# Side-chain swaps in a minibinder against a DUF2283 protein

The target is a DUF2283 domain-containing protein from Bacteroidota: MKVKYDREVDILYIRLTDKAIDESNEDYPGTIIDYDTDGMVVGIEVMNASKRMAKPDSVELEIA

The starting design is an 89-residue minibinder: SLASTILAIEEVAKPIKRKARAGEEVSESDIRNGAKAIASIINEAKGDSKEYLIKLLIFRINYRYSIKNPESVIEALNKLLAQAVELLQ

This is the structural model for those sequences.
């Protein structure tokens, strides 16, 4: 899983897999979901990220 | 909205992306027609600056698409954006 925050465009991108993007849709306002040919989610694009989360440049991973 | 603008541009790019991914030659006409459509979408995007939209498209091509796409797809998308930018000047 790869996460990139671009300060210049204020977008947080989460890449779940390495598979190619086939189709994209704004399934939630300001959020574009990328799908592969099998309909599985491969990426999540959060626009205006600094207005939607406290620290878009910080990620915490908790493994239970 | 910004997302709807980006998705409209994505729909214009989709046939070019498919052609390049299939190993087919993307013609100058394909690029020119797509660039005109993208420039029109950017000119109609009232809520965001043209400079911001161009930077966002550069981000999408070079980060979002660079994974698992052949170089021909990235080259075609960069040609498409470059011509759209030229039309916006």
């Amino acid at each position: 899983m790869k996460v990139k925050y671009d300060r210049e465009v204020d977008i947080l991108y989460i890449r779940l897999t390495d598979k190619a993007i086939d189709e994209s849709n704004e399934d939630y306002p300001g959020t574009i979901i990328d799908y592969d040919t099998d309909g599985m989610v491969v990426g999540i694009e959060v626009m205006n990220a600094s207005k939607r989360m406290a620290k878009p440049d910080s990620v915490e991973l908790e493994i239970a | 909205s910004l997302a709807s603008t980006i998705l409209a541009i994505e729909e214009v790019a989709k046939p070019i992306k498919r052609k390049a991914r299939a190993g087919e030659e993307v013609s100058e006409s394909d690029i020119r027609n797509g660039a005109k459509a993208i420039a029109s979408i950017i000119n109609e995007a009232k809520g965001d600056s043209k400079e911001y939209l161009i930077k966002l498209l550069i981000f999408r091509i070079n980060y979002r698409y660079s994974i698992k796409n052949p170089e021909s797809v990235i080259e075609a998308l960069n040609k498409l954006l470059a011509q759209a930018v030229e039309l916006l000047q």

The site lies mostly on the target's strands, where hydrophobic I11, Y13, I32 and M47 mix with charged K4, R15, D34 and E45. Target loops add E8, V9 and the stretch from T17 to A20. The binder meets this surface with helix 1, helix 3 and the loop after helix 3.

All structures and binding effects here are computed, not measured in a laboratory. Each variant is made from the best design so far, the incumbent, and compared with it.

## The end of helix 3

What happens when the binder takes two lysines, R64K and Y65K?

Prediction: The pair is expected to reduce affinity, so the starting design remains the incumbent. Binder R64 forms salt bridges with target D34 and E45, hydrogen-bonds to S24 and R15, and lies against Y13 and I21, while binder Y65 has no stable contact. Lysine keeps arginine's charge but lacks its broad hydrogen-bonding head, which may explain the loss. However, the variant cannot be placed reliably on the target, and neither swap is tested alone.

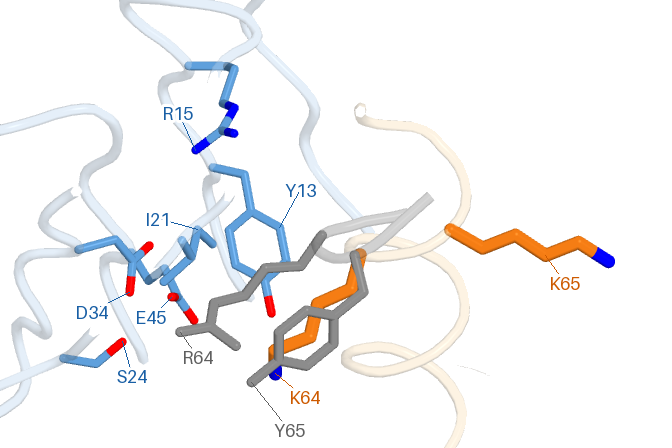
The R64K and Y65K swaps, with old side chains in gray, new in orange, and target Y13, R15, I21, S24, D34 and E45 in blue. Here and below, any dashes link polar atoms that lie close in one sampled model; the description keeps to bonds found in a majority of the models.

What does Y63Q do, trading an aromatic ring for an amide?

Prediction: Affinity is expected to stay about the same, and the incumbent keeps Y63. Glutamine rests against target K4 and Y13 just as tyrosine does, which suggests that these contacts do not require a ring.

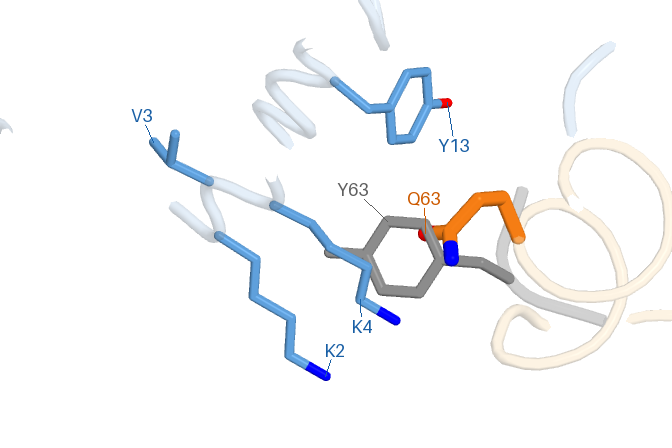
The Y63Q swap beside target K2, V3, K4 and Y13.

## Along helices 1 and 3

How does the binder respond to E10D, which shortens an acidic side chain on helix 1?

Prediction: This variant is predicted to bind more tightly and becomes the incumbent. The glutamate has no lasting contact with the target, and the aspartate only grazes target S24. So faint a contact does not explain the gain.

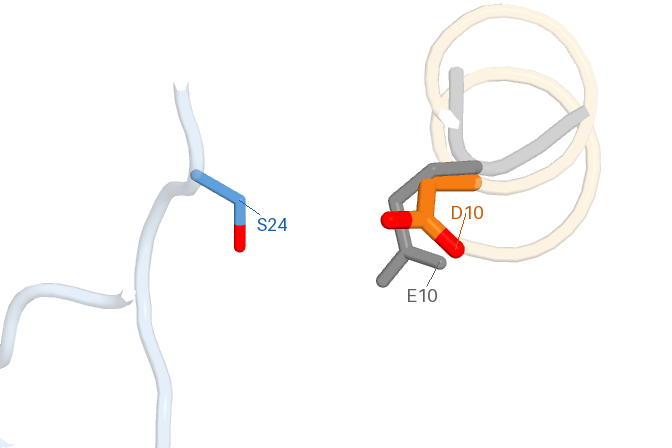
The E10D swap near target S24.

On helix 3, what follows from K55T?

Prediction: The predicted effect is negative, and K55 stays. The lysine lies along target E8 and forms a salt bridge with it. Threonine touches target E8 and V9 but has no charge to offer, and binder F59 also loses contact with target V9 and I11. The cost probably reflects both the missing salt bridge and looser packing nearby.

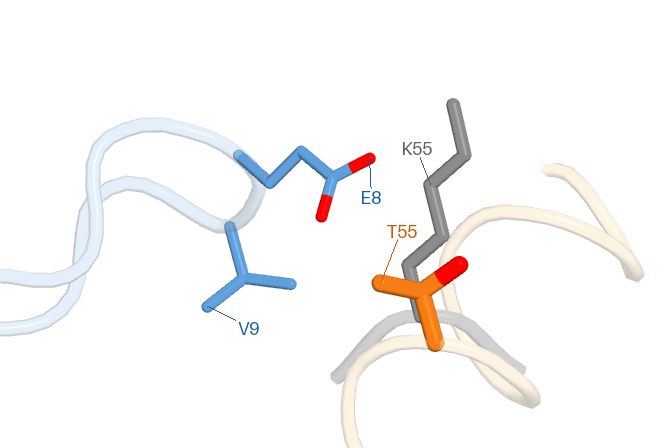
The K55T swap with target E8 and V9.

And I6L, which moves a branch point in a hydrophobic side chain on helix 1?

Prediction: The swap is expected to enhance affinity, and it joins E10D in the incumbent. Isoleucine sits against target I32 and M47, whereas leucine keeps only I32. Leucine generally suits a helix better than β-branched isoleucine does, which may help, but the contacts alone do not account for the result.

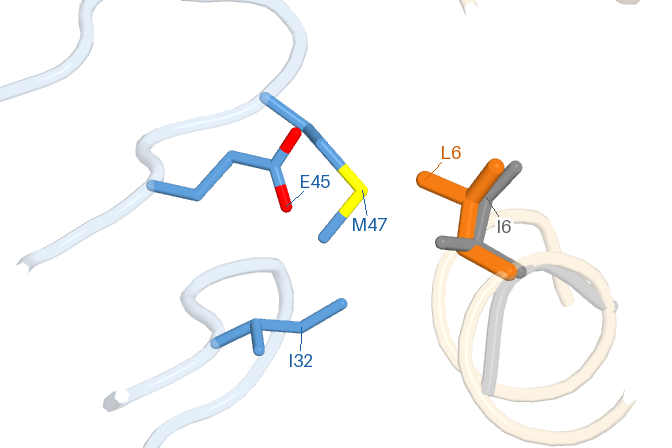
The I6L swap with target I32, E45 and M47.

What happens with R60P, a proline within helix 3?

Prediction: The variant is predicted to bind far more weakly and is set aside. Binder R60 forms a salt bridge with target E45, which proline cannot do. Proline also lacks the backbone NH that a helix uses for hydrogen bonding, so it may distort a main binding element. No dependable bound structure emerges to confirm this.

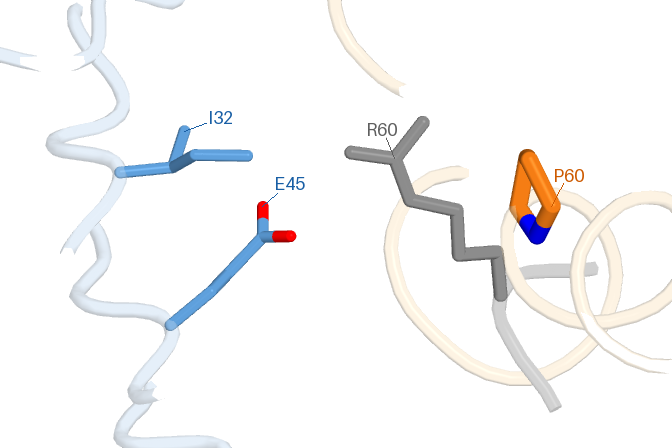
The R60P swap with target I32 and E45.

What if two arginines on helix 3 become aromatic, through R60Y and R64W?

Prediction: Together they are expected to reduce affinity sharply, so both arginines remain. In the incumbent, both pair with target E45, and binder R64 also pairs with target D34. Bulky neutral rings cannot replace those salt bridges, a plausible reason for the drop. The variant's position on the target is uncertain, and the cost cannot be divided between the swaps.

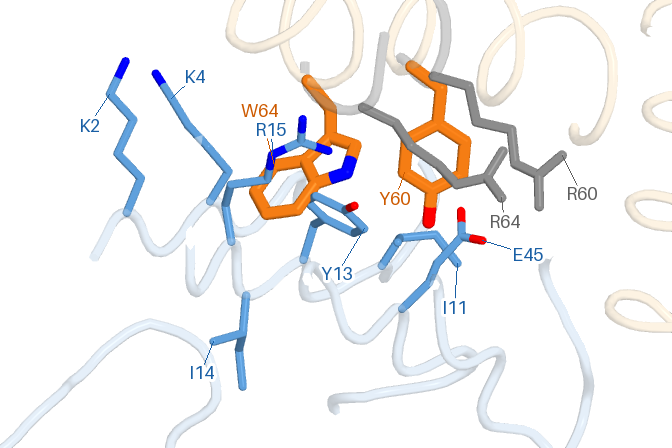
The R60Y and R64W variant laid onto the earlier design's pose, with target K2, K4, I11, Y13, I14, R15 and E45.

## The basic residues of helix 1

Farther along helix 1, what is the effect of R18H?

Prediction: Binding is predicted to be essentially unchanged, and the incumbent stands. Binder R18 forms salt bridges with target D22 and E23, while the shorter, mostly neutral histidine makes no persistent contact. These bridges apparently add little, as is common when water competes for the same charges.

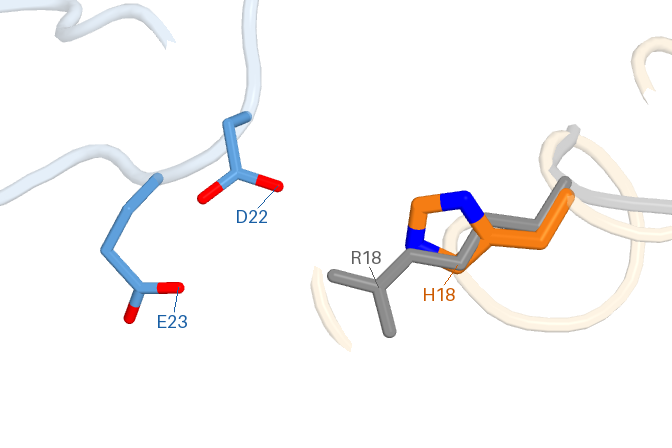
The R18H swap with target D22 and E23.

How about K14R, one turn back?

Prediction: The predicted effect is neutral, so K14 is retained. Lysine's salt bridge with target E23 gives way to a hydrogen bond from arginine to the backbone of target D22. One polar contact seems to be worth about as much as the other.

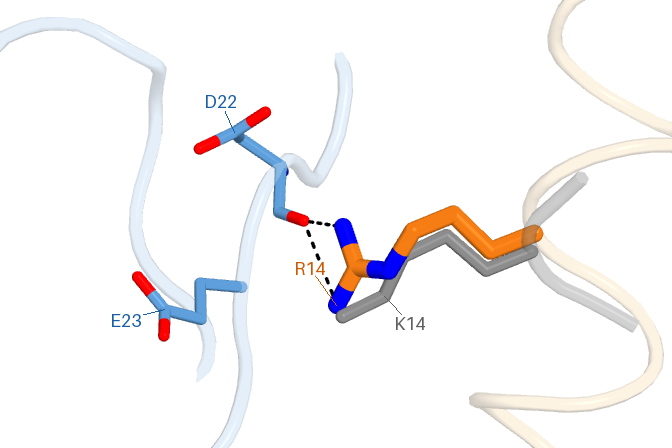
The K14R swap with target D22 and E23.

## The loop after helix 3

What does the same exchange do in the binder's loop, as K68R?

Prediction: The variant is predicted to bind about as well as the incumbent and is not carried forward. Both residues lean on target D18, so one long, positive side chain appears to stand in for another.

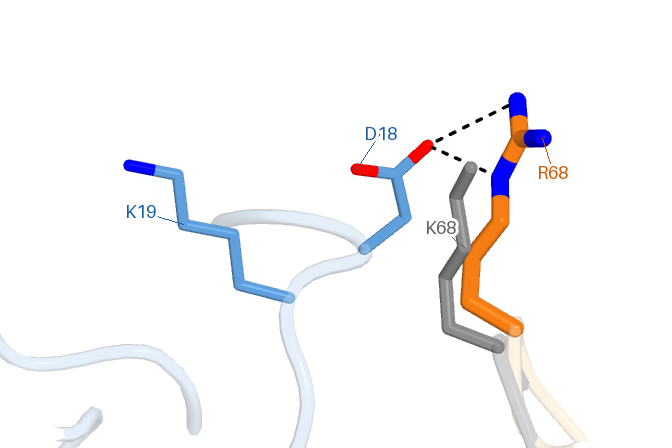
The K68R swap with target D18 and K19.

What if K68G removes that side chain altogether?

Prediction: The predicted effect is positive, and G68 enters the incumbent. Glycine gives up lysine's packing against target D18 and only brushes D18, K19 and A20. Next door, however, binder I67 gains a backbone hydrogen bond to target R15. Glycine's flexibility may let the loop settle in a way that neither lysine nor arginine favors.

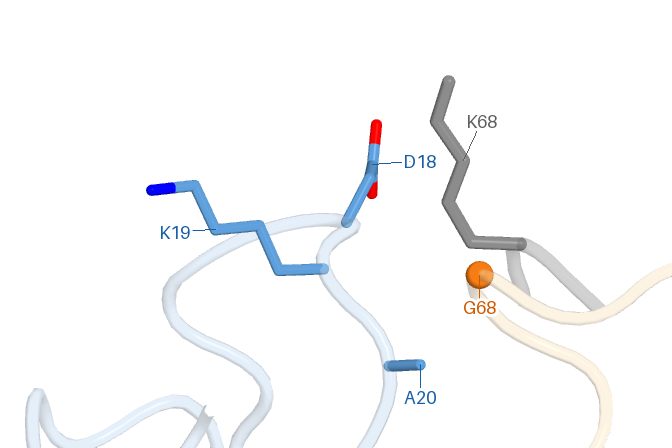
The K68G swap with target D18, K19 and A20.

## The binding face of helix 3

What comes of combining L56V with Y65D?

Prediction: This variant is predicted to bind better, and both swaps are carried forward. The smaller valine preserves leucine's contacts with target V9 and I11. Aspartate lightly touches target I21, where the tyrosine has no steady partner, and binder R64 now packs against target E45 as well as pairing with its charge. The helix may seat more closely, though neither swap can be credited alone.

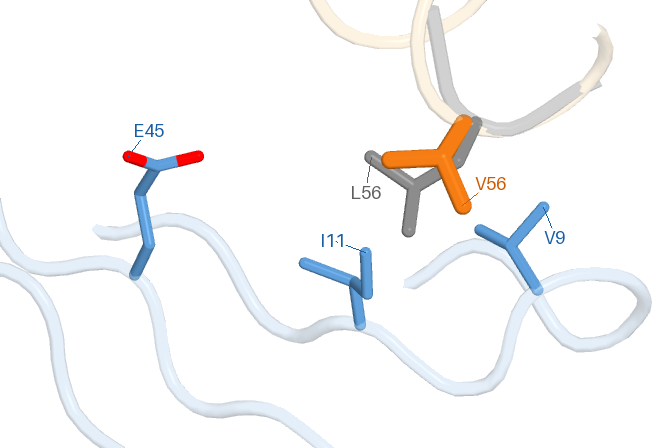
The L56V swap with target V9, I11 and E45.

How does a charge reversal, R60E, play out?

Prediction: It is expected to reduce affinity, and the incumbent keeps R60. The salt bridge to target E45 is replaced by two negative charges close together, and binder R64 loses its packing against E45. Repulsion is the likely cause. Every variant that removes R60 fares worse, consistent with a preference for positive charge here.

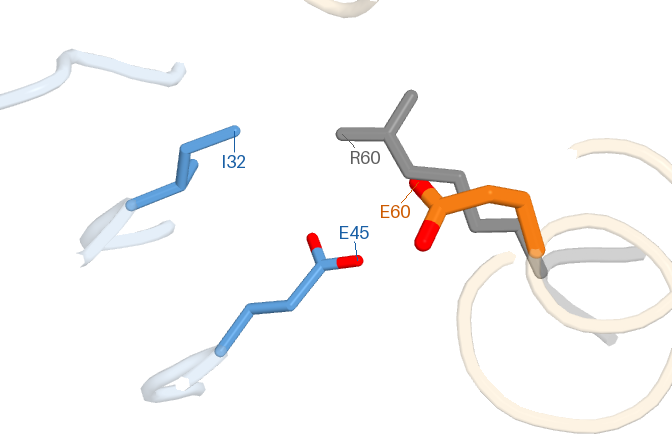
The R60E swap with target I32 and E45.

What about F59I, an aliphatic side chain in place of an aromatic one?

Prediction: The isoleucine variant is predicted to bind more weakly, so F59 stays. The phenyl ring spans target K4, D6, V9, I11 and Y13. Isoleucine no longer reaches K4 or I11, and binder R64 again loses its packing against target E45. This patch seems to call for breadth as well as hydrophobicity.

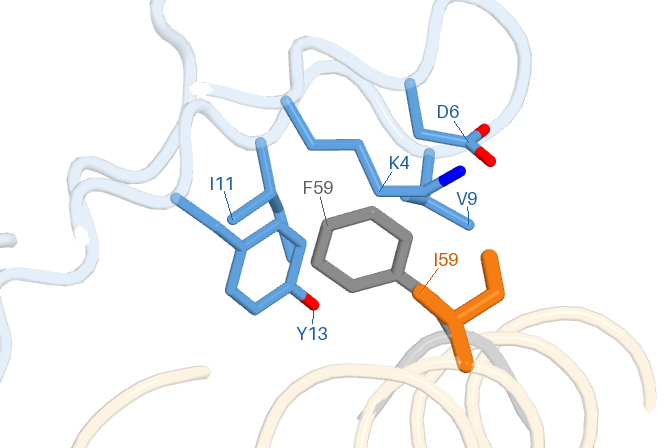
The F59I swap with target K4, D6, V9, I11 and Y13.

Returning to binder position 55, what does K55Y bring?

Prediction: The predicted effect on binding is negative, leaving the incumbent as it is. Tyrosine loses both the packing and the salt bridge with target E8, and merely skims target V9. Since small threonine and large tyrosine both fall short, charge probably matters more here than size.

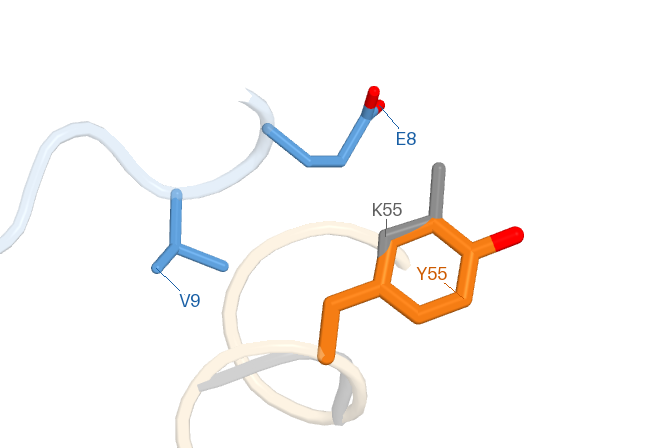
The K55Y swap with target E8 and V9.

What happens when Y52I on helix 3 is paired with I67K in the loop?

Prediction: The variant is predicted to bind far worse, and neither swap is kept. Binder Y52 rests on target V9 and hydrogen-bonds to its backbone, whereas isoleucine loses that bond and scarcely reaches target E8 and V9. Binder K67 still contacts target R15, but it loses I67's backbone hydrogen bond there and its packing against target D18, and it brings a positive charge close to target K2.

Elsewhere, binder F59 loses touch with target V9, and a new hydrogen bond between the backbones of binder G68 and target D18 evidently does not compensate. Either swap, or both, could drive the loss.

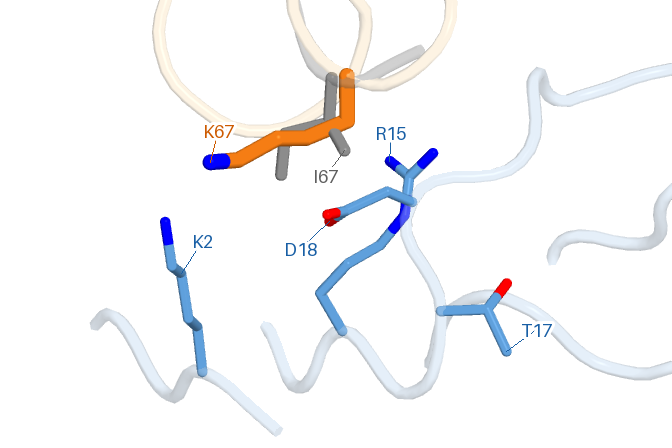
The I67K swap with target K2, R15, T17 and D18.

## The whole interface

The best design carries I6L, E10D, L56V, Y65D and K68G. It is predicted to bind far more tightly than the starting design, and its interface is modelled with confidence.

Its sequence is: SLASTLLAIDEVAKPIKRKARAGEEVSESDIRNGAKAIASIINEAKGDSKEYLIKVLIFRINYRDSIGNPESVIEALNKLLAQAVELLQ

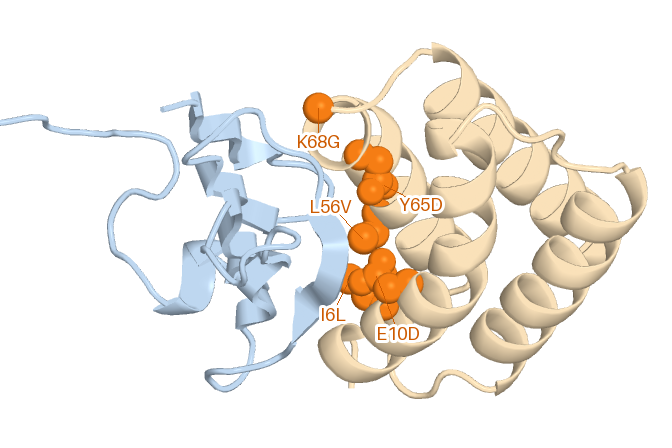
The final complex, with the target in pale blue, the binder in pale orange and the side chains that differ from the start as orange spheres.

So what does this target want from a binder? On helix 3, the predictions favor positive side chains facing the target's acids: K55 for target E8, R60 for target E45, and R64 for target D34 and E45. They also favor a broad aromatic ring at binder position 59, with a hydrophobic residue as small as valine at 56. Binder Y52 and I67 look worth keeping for their packing and hydrogen bonds, although the evidence for them, as for R64, comes only from paired swaps.

On helix 1, hydrophobic L2, A3, L6 and L7 cover the area around target I32 and M47, and the predictions prefer leucine at 6 and aspartate at 10. In the binder's loop they prefer glycine at 68. Binder positions 14, 18 and 63 tolerate the swaps tried, so not every salt bridge or ring carries weight.

The predictions argue against proline or an acid at binder position 60, neutral replacements for K55 and a smaller side chain at 59. More tentatively, they also disfavor a positive charge at 67, close to target K2.